A glutamate at the end of a helix was the most distinctive residue of this site on the target, a DsrE family protein. In the starting complex, both CDR1 and CDR3 of the binder, a nanobody, reached its carboxylate. All structures and effects on binding described here were computed by a prediction model, and none was measured at the bench.

Target sequence: MPKLLVIISSGKEAKEKAKTGVLFAANSIKFGWAEKVEVVFFGASEEMLAEDEEFRQMVVDSFKDYKPLACRFIAESKGISDKLDFVRVEYVGKIINELIDEGFVPLVF

Starting nanobody: QLQLVESGGGLVQAGGSMRLSCAASRNISIYDMGWHRQAPGKQRELVAKIEYKSTSYADSVKGRFTISRDNTKNTVYLQMNSLKVEDTAVYYCAAKYSAYSWDYWGQGTQVTVSS

Folding the sequences together gives this model.
């Protein structure tokens, strides 16, 4: 079974793509389709997490026993870090590379 | 692969203190980190864990033990105070991805508390 790195970068301009990524990752965890799943919100999706109540609630509901990652640099530059207490806010650039080095297959939404 | 090496164990008198260290071979910020222990003839038990910004402890060590980490040094610590004879065990550093089982283990370090 694969190890999946699901990167969700689409924002409000492609909200349905971002939602598809959330559902795919959540179902992959819930139904055991993958050995491991890590989810990273990276880009315009982070502002949508902070500002779109529907999307925020979907993410909270989708990941109850798992806490996704979000990029600290973007969260800080947009002033939204305090709105992202339901995710792990980290500097994800090195993390993404380390996950790929460990055999995680990246999928971008 | 993530490798974990414990240090700092040894012999200590009851009531004393000891700090265990766990050196990791790579960035630990994404992992949940923990200390487990196994006393002779007993099952291995989780003693302390750190998950992102949250810590938790077994009831038997709460108030006496403190887990911490230094992500810049890829090191996890267990500060053990007010040690008791029943704390005698082999202590293991462990790591896991969030929502998954403990997949990475050190070799363990012996802690012996004498009366």
């Amino acid at each position: 079974m694969p190890k999946l790195l699901v990167i969700i970068s689409s924002g409000k301009e492609a909200k349905e793509k971002a939602k598809t990524g959330v559902l795919f990752a959540a179902n992959s965890i819930k139904f055991g389709w993958a050995e491991k799943v890590e989810v990273v919100f990276f880009g315009a999706s982070e502002e949508m997490l902070a500002e779109d109540e529907e999307f925020r609630q979907m993410v909270v509901d989708s990941f109850k026993d798992y806490k996704p990652l979000a990029c600290r640099f973007i969260a800080e530059s947009k002033g939204i870090s305090d709105k992202l207490d339901f995710v792990r806010v980290e500097y994800v650039g090195k993390i993404i590379n380390e996950l790929i080095d460990e055999g995680f297959v990246p999928l971008v939404f | 692969q993530l490798q974990l090496v414990e240090s700092g164990g040894g012999l200590v008198q009851a009531g004393g203190s000891m700090r265990l260290s766990c050196a990791a071979s790579r960035n630990i910020s994404i992992y949940d980190m923990g200390w487990h222990r196994q006393a002779p003839g007993k099952q291995r038990e989780l003693v302390a864990k750190i998950e992102y910004k949250s810590t938790s402890y077994a009831d038997s060590v709460k108030g006496r033990f403190t887990i911490s980490r230094d992500n810049t040094k890829n090191t996890v610590y267990l500060q053990m105070n007010s040690l008791k004879v029943e704390d005698t065990a082999v202590y293991y550093c462990a790591a896991k991805y969030s929502a998954y089982s403990w997949d990475y283990w050190g070799q363990g370090t012996q802690v012996t508390v004498s009366s």

Numbering is sequential along each chain, with no antibody scheme. The glutamate, target Glu102, formed a salt bridge with binder Arg26 and hydrogen bonds with binder Tyr31 and Tyr97. Nearby, binder Ile30 rested on a hydrophobic patch of target Leu69, Ile95 and Leu99, while binder Tyr52 and Tyr100 hydrogen-bonded to the backbone of target strands. Each design was made from the best so far, the incumbent.

## Design 1: S29Y/D103G

The first edits were S29Y/D103G, and predicted binding worsened greatly. Binder Ser29 had only grazed target Glu90 and Ile95, whereas binder Asp103 had formed a salt bridge with target Lys36. The variant could not be placed reliably, so the lost charge, a looser CDR3 and the added bulk all remained possible causes.

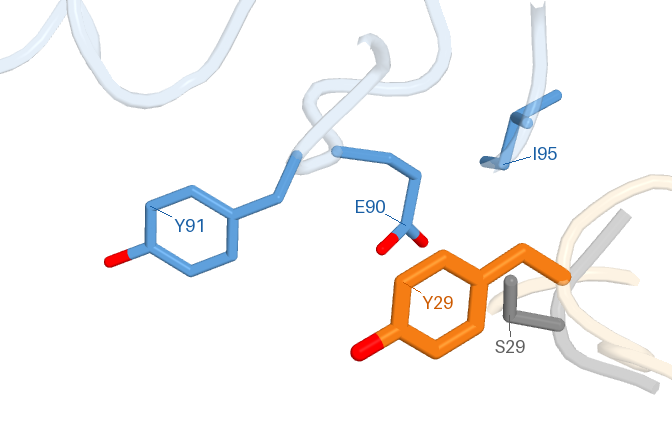
S29Y near target Glu90, Tyr91 and Ile95, with the old side chain gray, the new one orange and target residues blue. Each close-up shows one of several predicted models, with close polar atoms joined by dashes; the text counts only contacts that most of the models share.

## Design 2: Y52V/Y104F

Y52V/Y104F was modelled as strongly affinity-reducing. In CDR2, Tyr52 had lain against target Arg88 and Glu90 and hydrogen-bonded to the Val89 backbone, while binder Tyr104 had hardly met the target. No dependable complex emerged. I suspected the valine, whose short side chain cannot hydrogen-bond, although neither edit was tested alone.

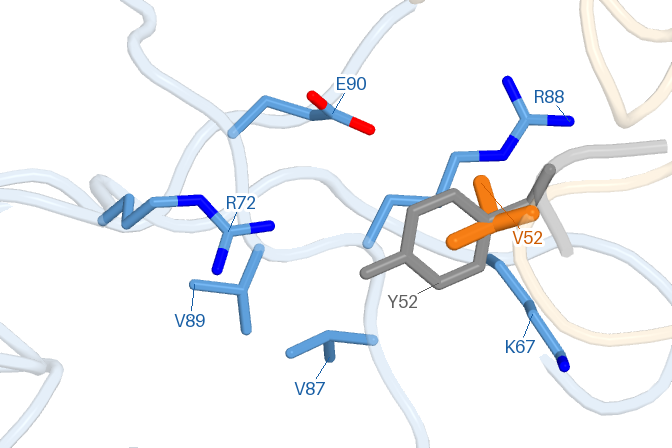
Y52V beside target Arg88, Val89 and Glu90.

## Design 3: I30Y/A99K

For the binder carrying I30Y/A99K, computed association was favored over the incumbent. Binder Tyr30 kept the isoleucine's hydrophobic contacts and its main-chain hydrogen bond to target Arg88, and added a hydrogen bond to target Glu98. Binder Lys99 still touched target Tyr66, as alanine had, but also reached target Ile29. Either longer side chain could have helped by extending the interface, and both were carried forward.

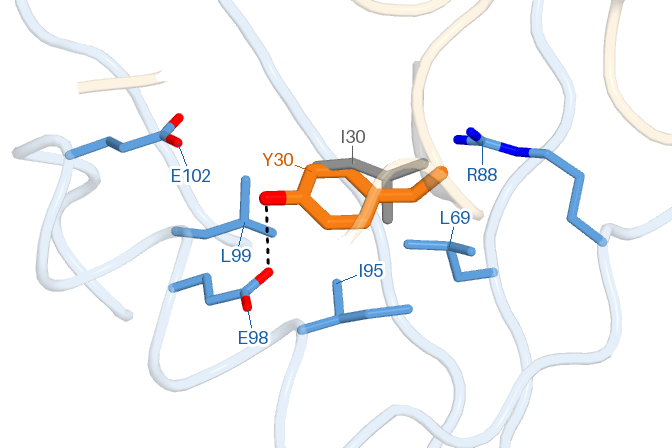
I30Y among target Leu69, Ile95, Glu98 and Leu99.

## Design 4: S29T/Y52R

The predicted effect of S29T/Y52R on binding was severely detrimental, leaving no trustworthy pose. Binder Tyr52 had leaned on target Arg88, so an arginine there may have brought like charges together. Binder Ser29 had made little contact, but a cost from the branched threonine could not be excluded.

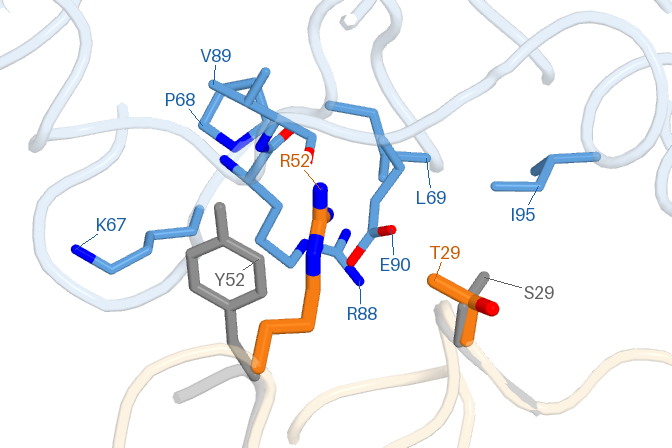
S29T/Y52R overlaid on the incumbent's pose, with target Arg88, Val89, Glu90 and Ile95.

## Design 5: R26K/S98L

The R26K/S98L mutant was expected to bind far less avidly than the incumbent. Binder Arg26 had paired with target Asp101 and Glu102, and binder Ser98 had sat against target Tyr66. Lysine keeps the charge but lacks arginine's broad, forked tip, and leucine may have crowded CDR3. Without a credible complex, both explanations stayed conjectural.

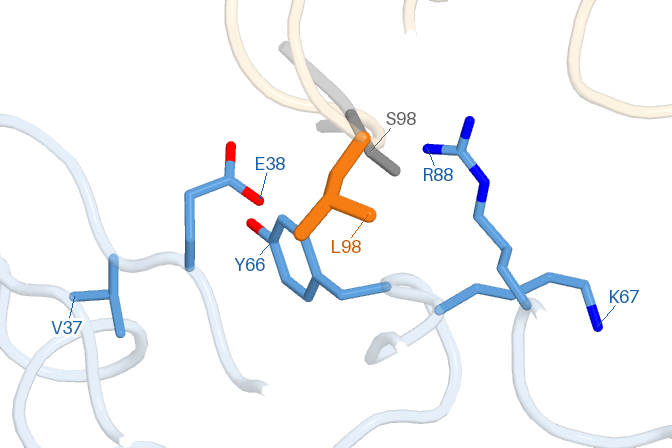
S98L near target Glu38, Tyr66 and Arg88.

## Design 6: S98T/Y100T

Next came S98T/Y100T, and modelled binding deteriorated sharply. Binder Tyr100 had lain along target Lys36 and hydrogen-bonded to the Val37 backbone, a distance threonine probably could not span. The other threonine added a methyl where binder Ser98 had met target Tyr66. The variant's position was too uncertain to distinguish these effects.

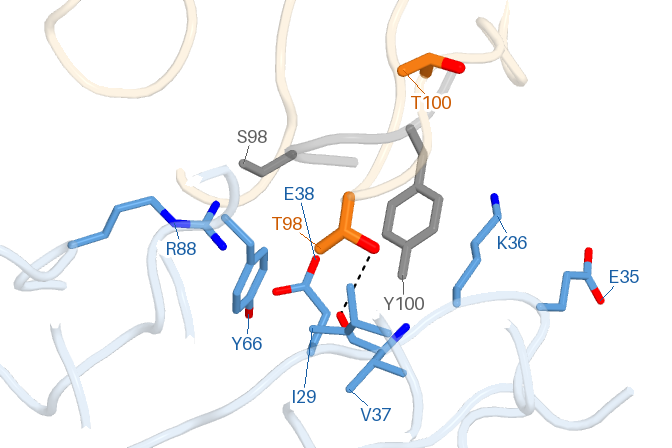
S98T/Y100T with target Lys36, Val37 and Tyr66.

## Design 7: Y31S/Y52V

The prediction marked Y31S/Y52V as heavily affinity-reducing, with no well-defined binding mode. The edits removed the binder tyrosines that had hydrogen-bonded to target Glu102 and the Val89 backbone. Valine at binder position 52 had now failed with different partners, which strengthened my suspicion without isolating it.

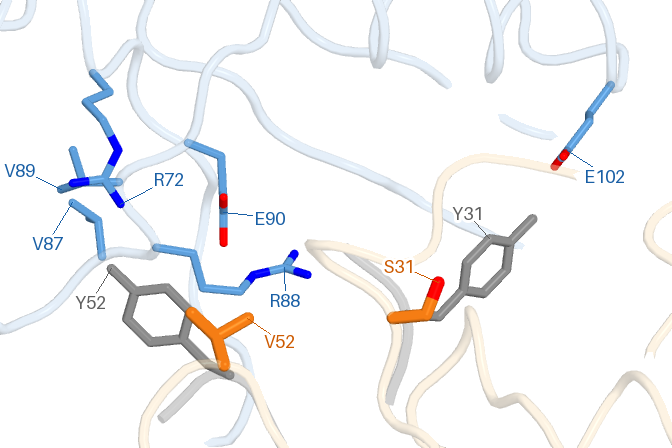
Y31S/Y52V overlaid on the incumbent's pose, with target Arg88, Val89 and Glu102.

## Design 8: S29G/Y100F

With S29G/Y100F, predicted association was strongly disfavored relative to the incumbent. Phenylalanine kept the ring of binder Tyr100 but lacked the hydroxyl to bond to the target's Val37 backbone, suggesting that the ring alone might be insufficient. However, no reliable structure resulted, and glycine could equally have loosened CDR1.

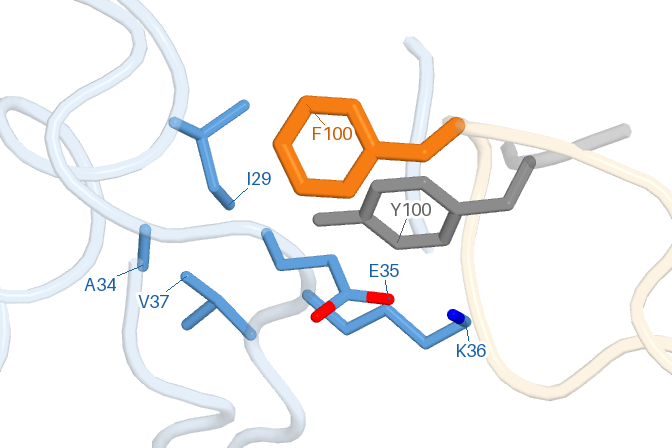
Y100F beside target Glu35, Lys36 and Val37.

## Design 9: Y30F/Y31W

The computed effect of Y30F/Y31W on binding was detrimental. Binder Phe30 kept the main-chain bond to target Arg88 and still covered Ile95 and Leu99, but lost target Leu69 and the hydrogen bond to Glu98. Binder Trp31 found no lasting contact, where tyrosine had bonded to target Glu102. Rings without hydroxyls seemed to gain little from the acidic rim of the patch.

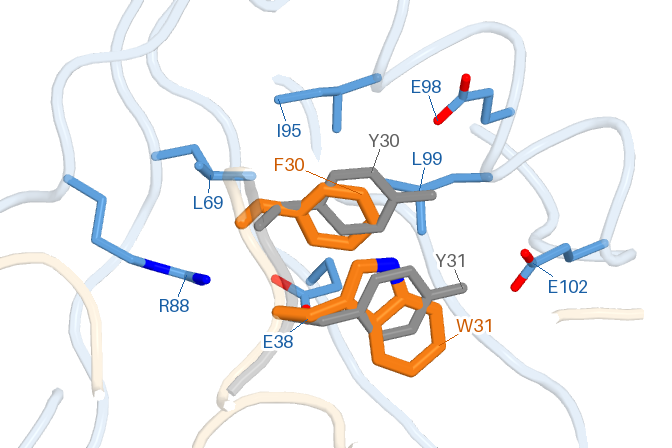
Y30F/Y31W with target Ile95, Glu98, Leu99 and Glu102.

## Design 10: Y30W/Y31K

Y30W/Y31K, compared with the incumbent, was predicted to enhance affinity. Binder Trp30 gave up the hydrogen bond to target Glu98 but kept the other contacts and spread onto target Glu38 and Glu90. Binder Lys31 only brushed target Glu102, losing the tyrosine's hydrogen bond. Broader packing by the indole, or a positive charge near an acidic surface, may have outweighed those losses. This design became the incumbent.

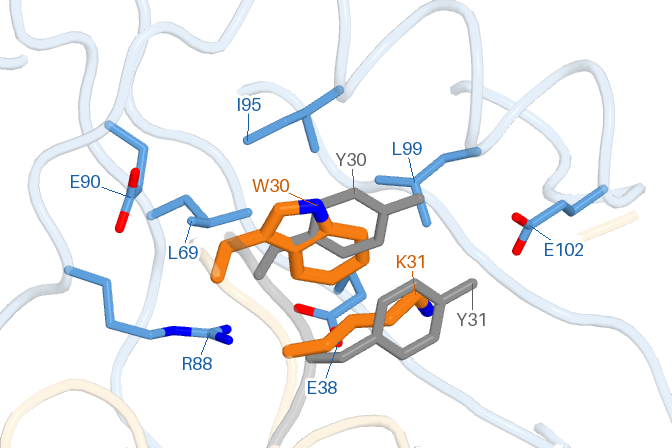
Y30W/Y31K among target Glu38, Leu69, Glu90, Ile95, Leu99 and Glu102.

## Design 11: R26F/Y104L

The edits here were R26F/Y104L, and predicted binding fell steeply. In the incumbent, binder Arg26 had touched target Glu98 and formed salt bridges with Asp101 and Glu102, while binder Tyr104 had hydrogen-bonded to target Glu102. Hydrophobic replacements could supply none of those polar interactions, plausibly explaining why no convincing complex appeared.

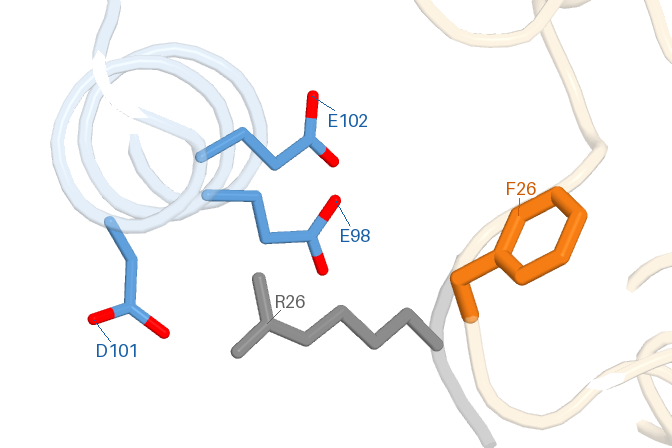
R26F near target Glu98, Asp101 and Glu102.

## Design 12: N27W/S29H

N27W/S29H was computed to be affinity-reducing. Binder Trp27 settled against target Lys94 and Ile95, where asparagine had scarcely touched the surface. Binder His29 preserved the hydrogen bond that serine had by then made to target Glu90, and added packing there. These contacts did not explain the loss.

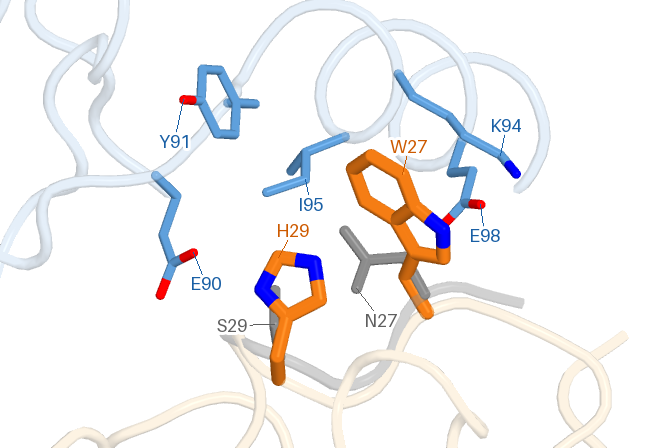
N27W/S29H with target Glu90, Lys94 and Ile95.

## Design 13: W30I/Y100Q

For the binder carrying W30I/Y100Q, modelled association was far less favorable than for the incumbent, and its placement was unreliable. Isoleucine offered the hydrophobic patch less surface than binder Trp30 had, and glutamine removed the ring lying on target Lys36. Because the starting nanobody had docked with Ile30, I leaned toward the loss of its Tyr100 as the larger problem.

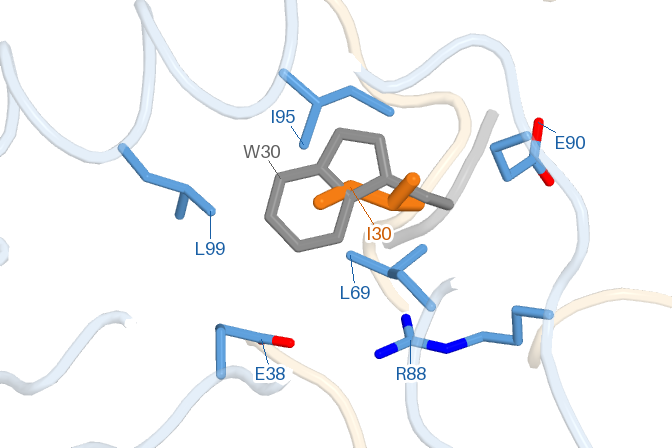
W30I among target Leu69, Ile95 and Leu99.

## Design 14: W30Y/S98A

The predicted effect of W30Y/S98A on binding was favorable. Binder Tyr30 gave up target Glu38 and Glu90, kept the hydrophobic patch and main-chain bond, and this time hydrogen-bonded to target Glu102. Binder Ala98 nestled against target Tyr66, which the incumbent's serine had only skimmed.

Contacts also shifted along CDR1. Binder Lys31 gained a salt bridge to target Glu102, and binder Asn27 gained packing and a hydrogen bond with target Glu98. Binder Arg26 let go of both glutamates, and binder Ser29 lost its bond to target Glu90. The benefit may have come from either edit or from this exchange of partners, and both edits were kept.

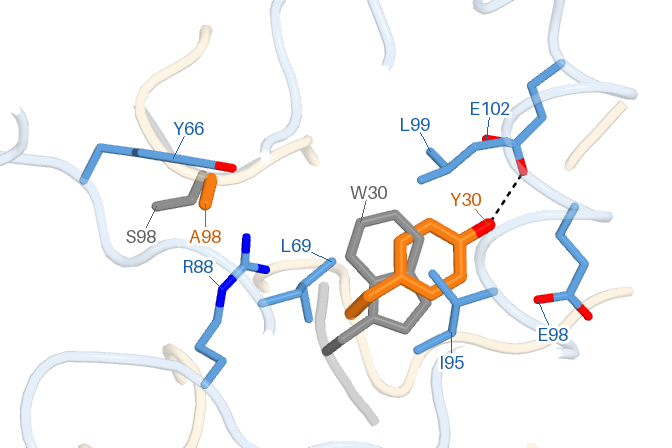
W30Y/S98A with target Tyr66, Leu69, Ile95, Leu99 and Glu102.

## Design 15: Y30I/Y100Q

The Y30I/Y100Q mutant was expected to bind much less avidly than the incumbent. It lacked the binder tyrosines that had combined packing with hydrogen bonds to target Glu102 and the Val37 backbone. As in design 13, these replacements gave no settled pose, and their separate costs remained unknown.

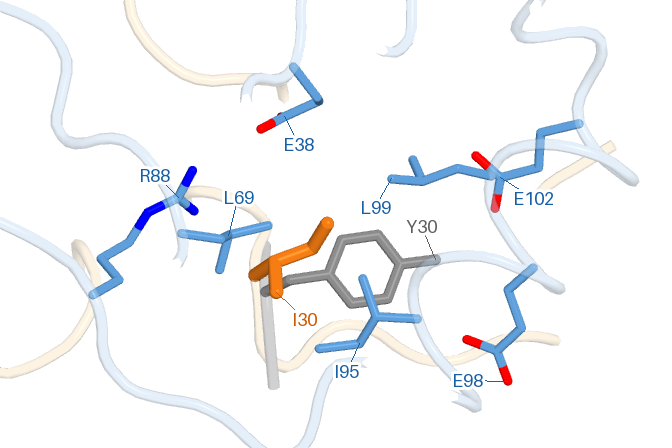
Y30I near target Leu69, Ile95, Leu99 and Glu102.

## Design 16: Y52G/Y97G

Y52G/Y97G, compared with the incumbent, was predicted to reduce affinity drastically. Binder Tyr97 had contacted target Lys36, Leu99 and Phe104 and hydrogen-bonded to Glu102, while binder Tyr52 had held the target strand around Val89. Glycines stripped away both side chains and probably made the loops more flexible, consistent with the lack of a clear binding orientation.

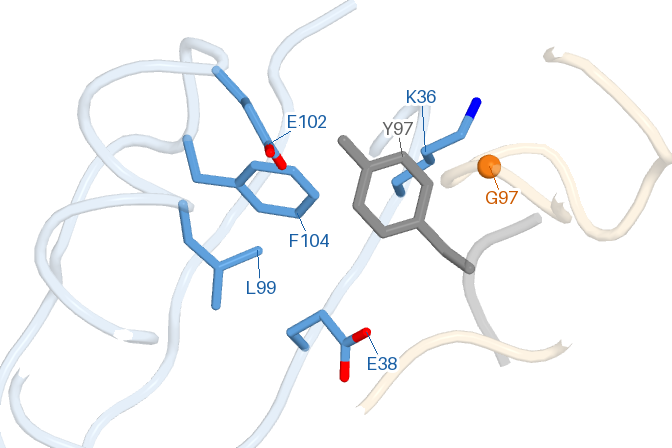
Y97G overlaid on the incumbent's pose, with target Lys36, Leu99, Glu102 and Phe104.

## What the target asked of a binder

The best was design 14, which carried I30Y/Y31K/S98A/A99K relative to the start. It was predicted to bind far better than the starting nanobody, though confidence in its interface was moderate.

Final nanobody: QLQLVESGGGLVQAGGSMRLSCAASRNISYKDMGWHRQAPGKQRELVAKIEYKSTSYADSVKGRFTISRDNTKNTVYLQMNSLKVEDTAVYYCAAKYAKYSWDYWGQGTQVTVSS

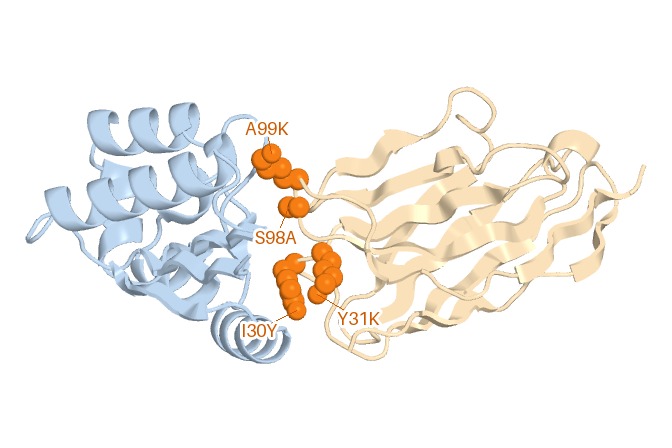
The whole final complex, with the target pale blue, the binder pale orange and the side chains of I30Y/Y31K/S98A/A99K as orange spheres.

Because the edits came in pairs, preferences at single positions remained inferences. At binder position 30, the predictions favored tyrosine or tryptophan over target Leu69, Ile95 and Leu99. Around it they favored positive or hydrogen-bonding side chains, here binder Arg26, Asn27 and Lys31, facing the target's acidic Glu98, Asp101 and Glu102. Against target Tyr66, they favored a small residue at binder position 98 beside a long lysine at 99.

They also favored keeping binder Tyr52, Tyr97 and Tyr100, each combining packing with a hydrogen bond, and binder Asp103 opposite target Lys36. The changes to avoid, on these predictions, were shrinking those tyrosines, removing hydroxyls without gaining packing, enlarging binder position 98, and offering hydrophobic groups to the acidic helix. Even binder Ser29, despite its light contact, seemed best left alone, since every design that replaced it fared worse.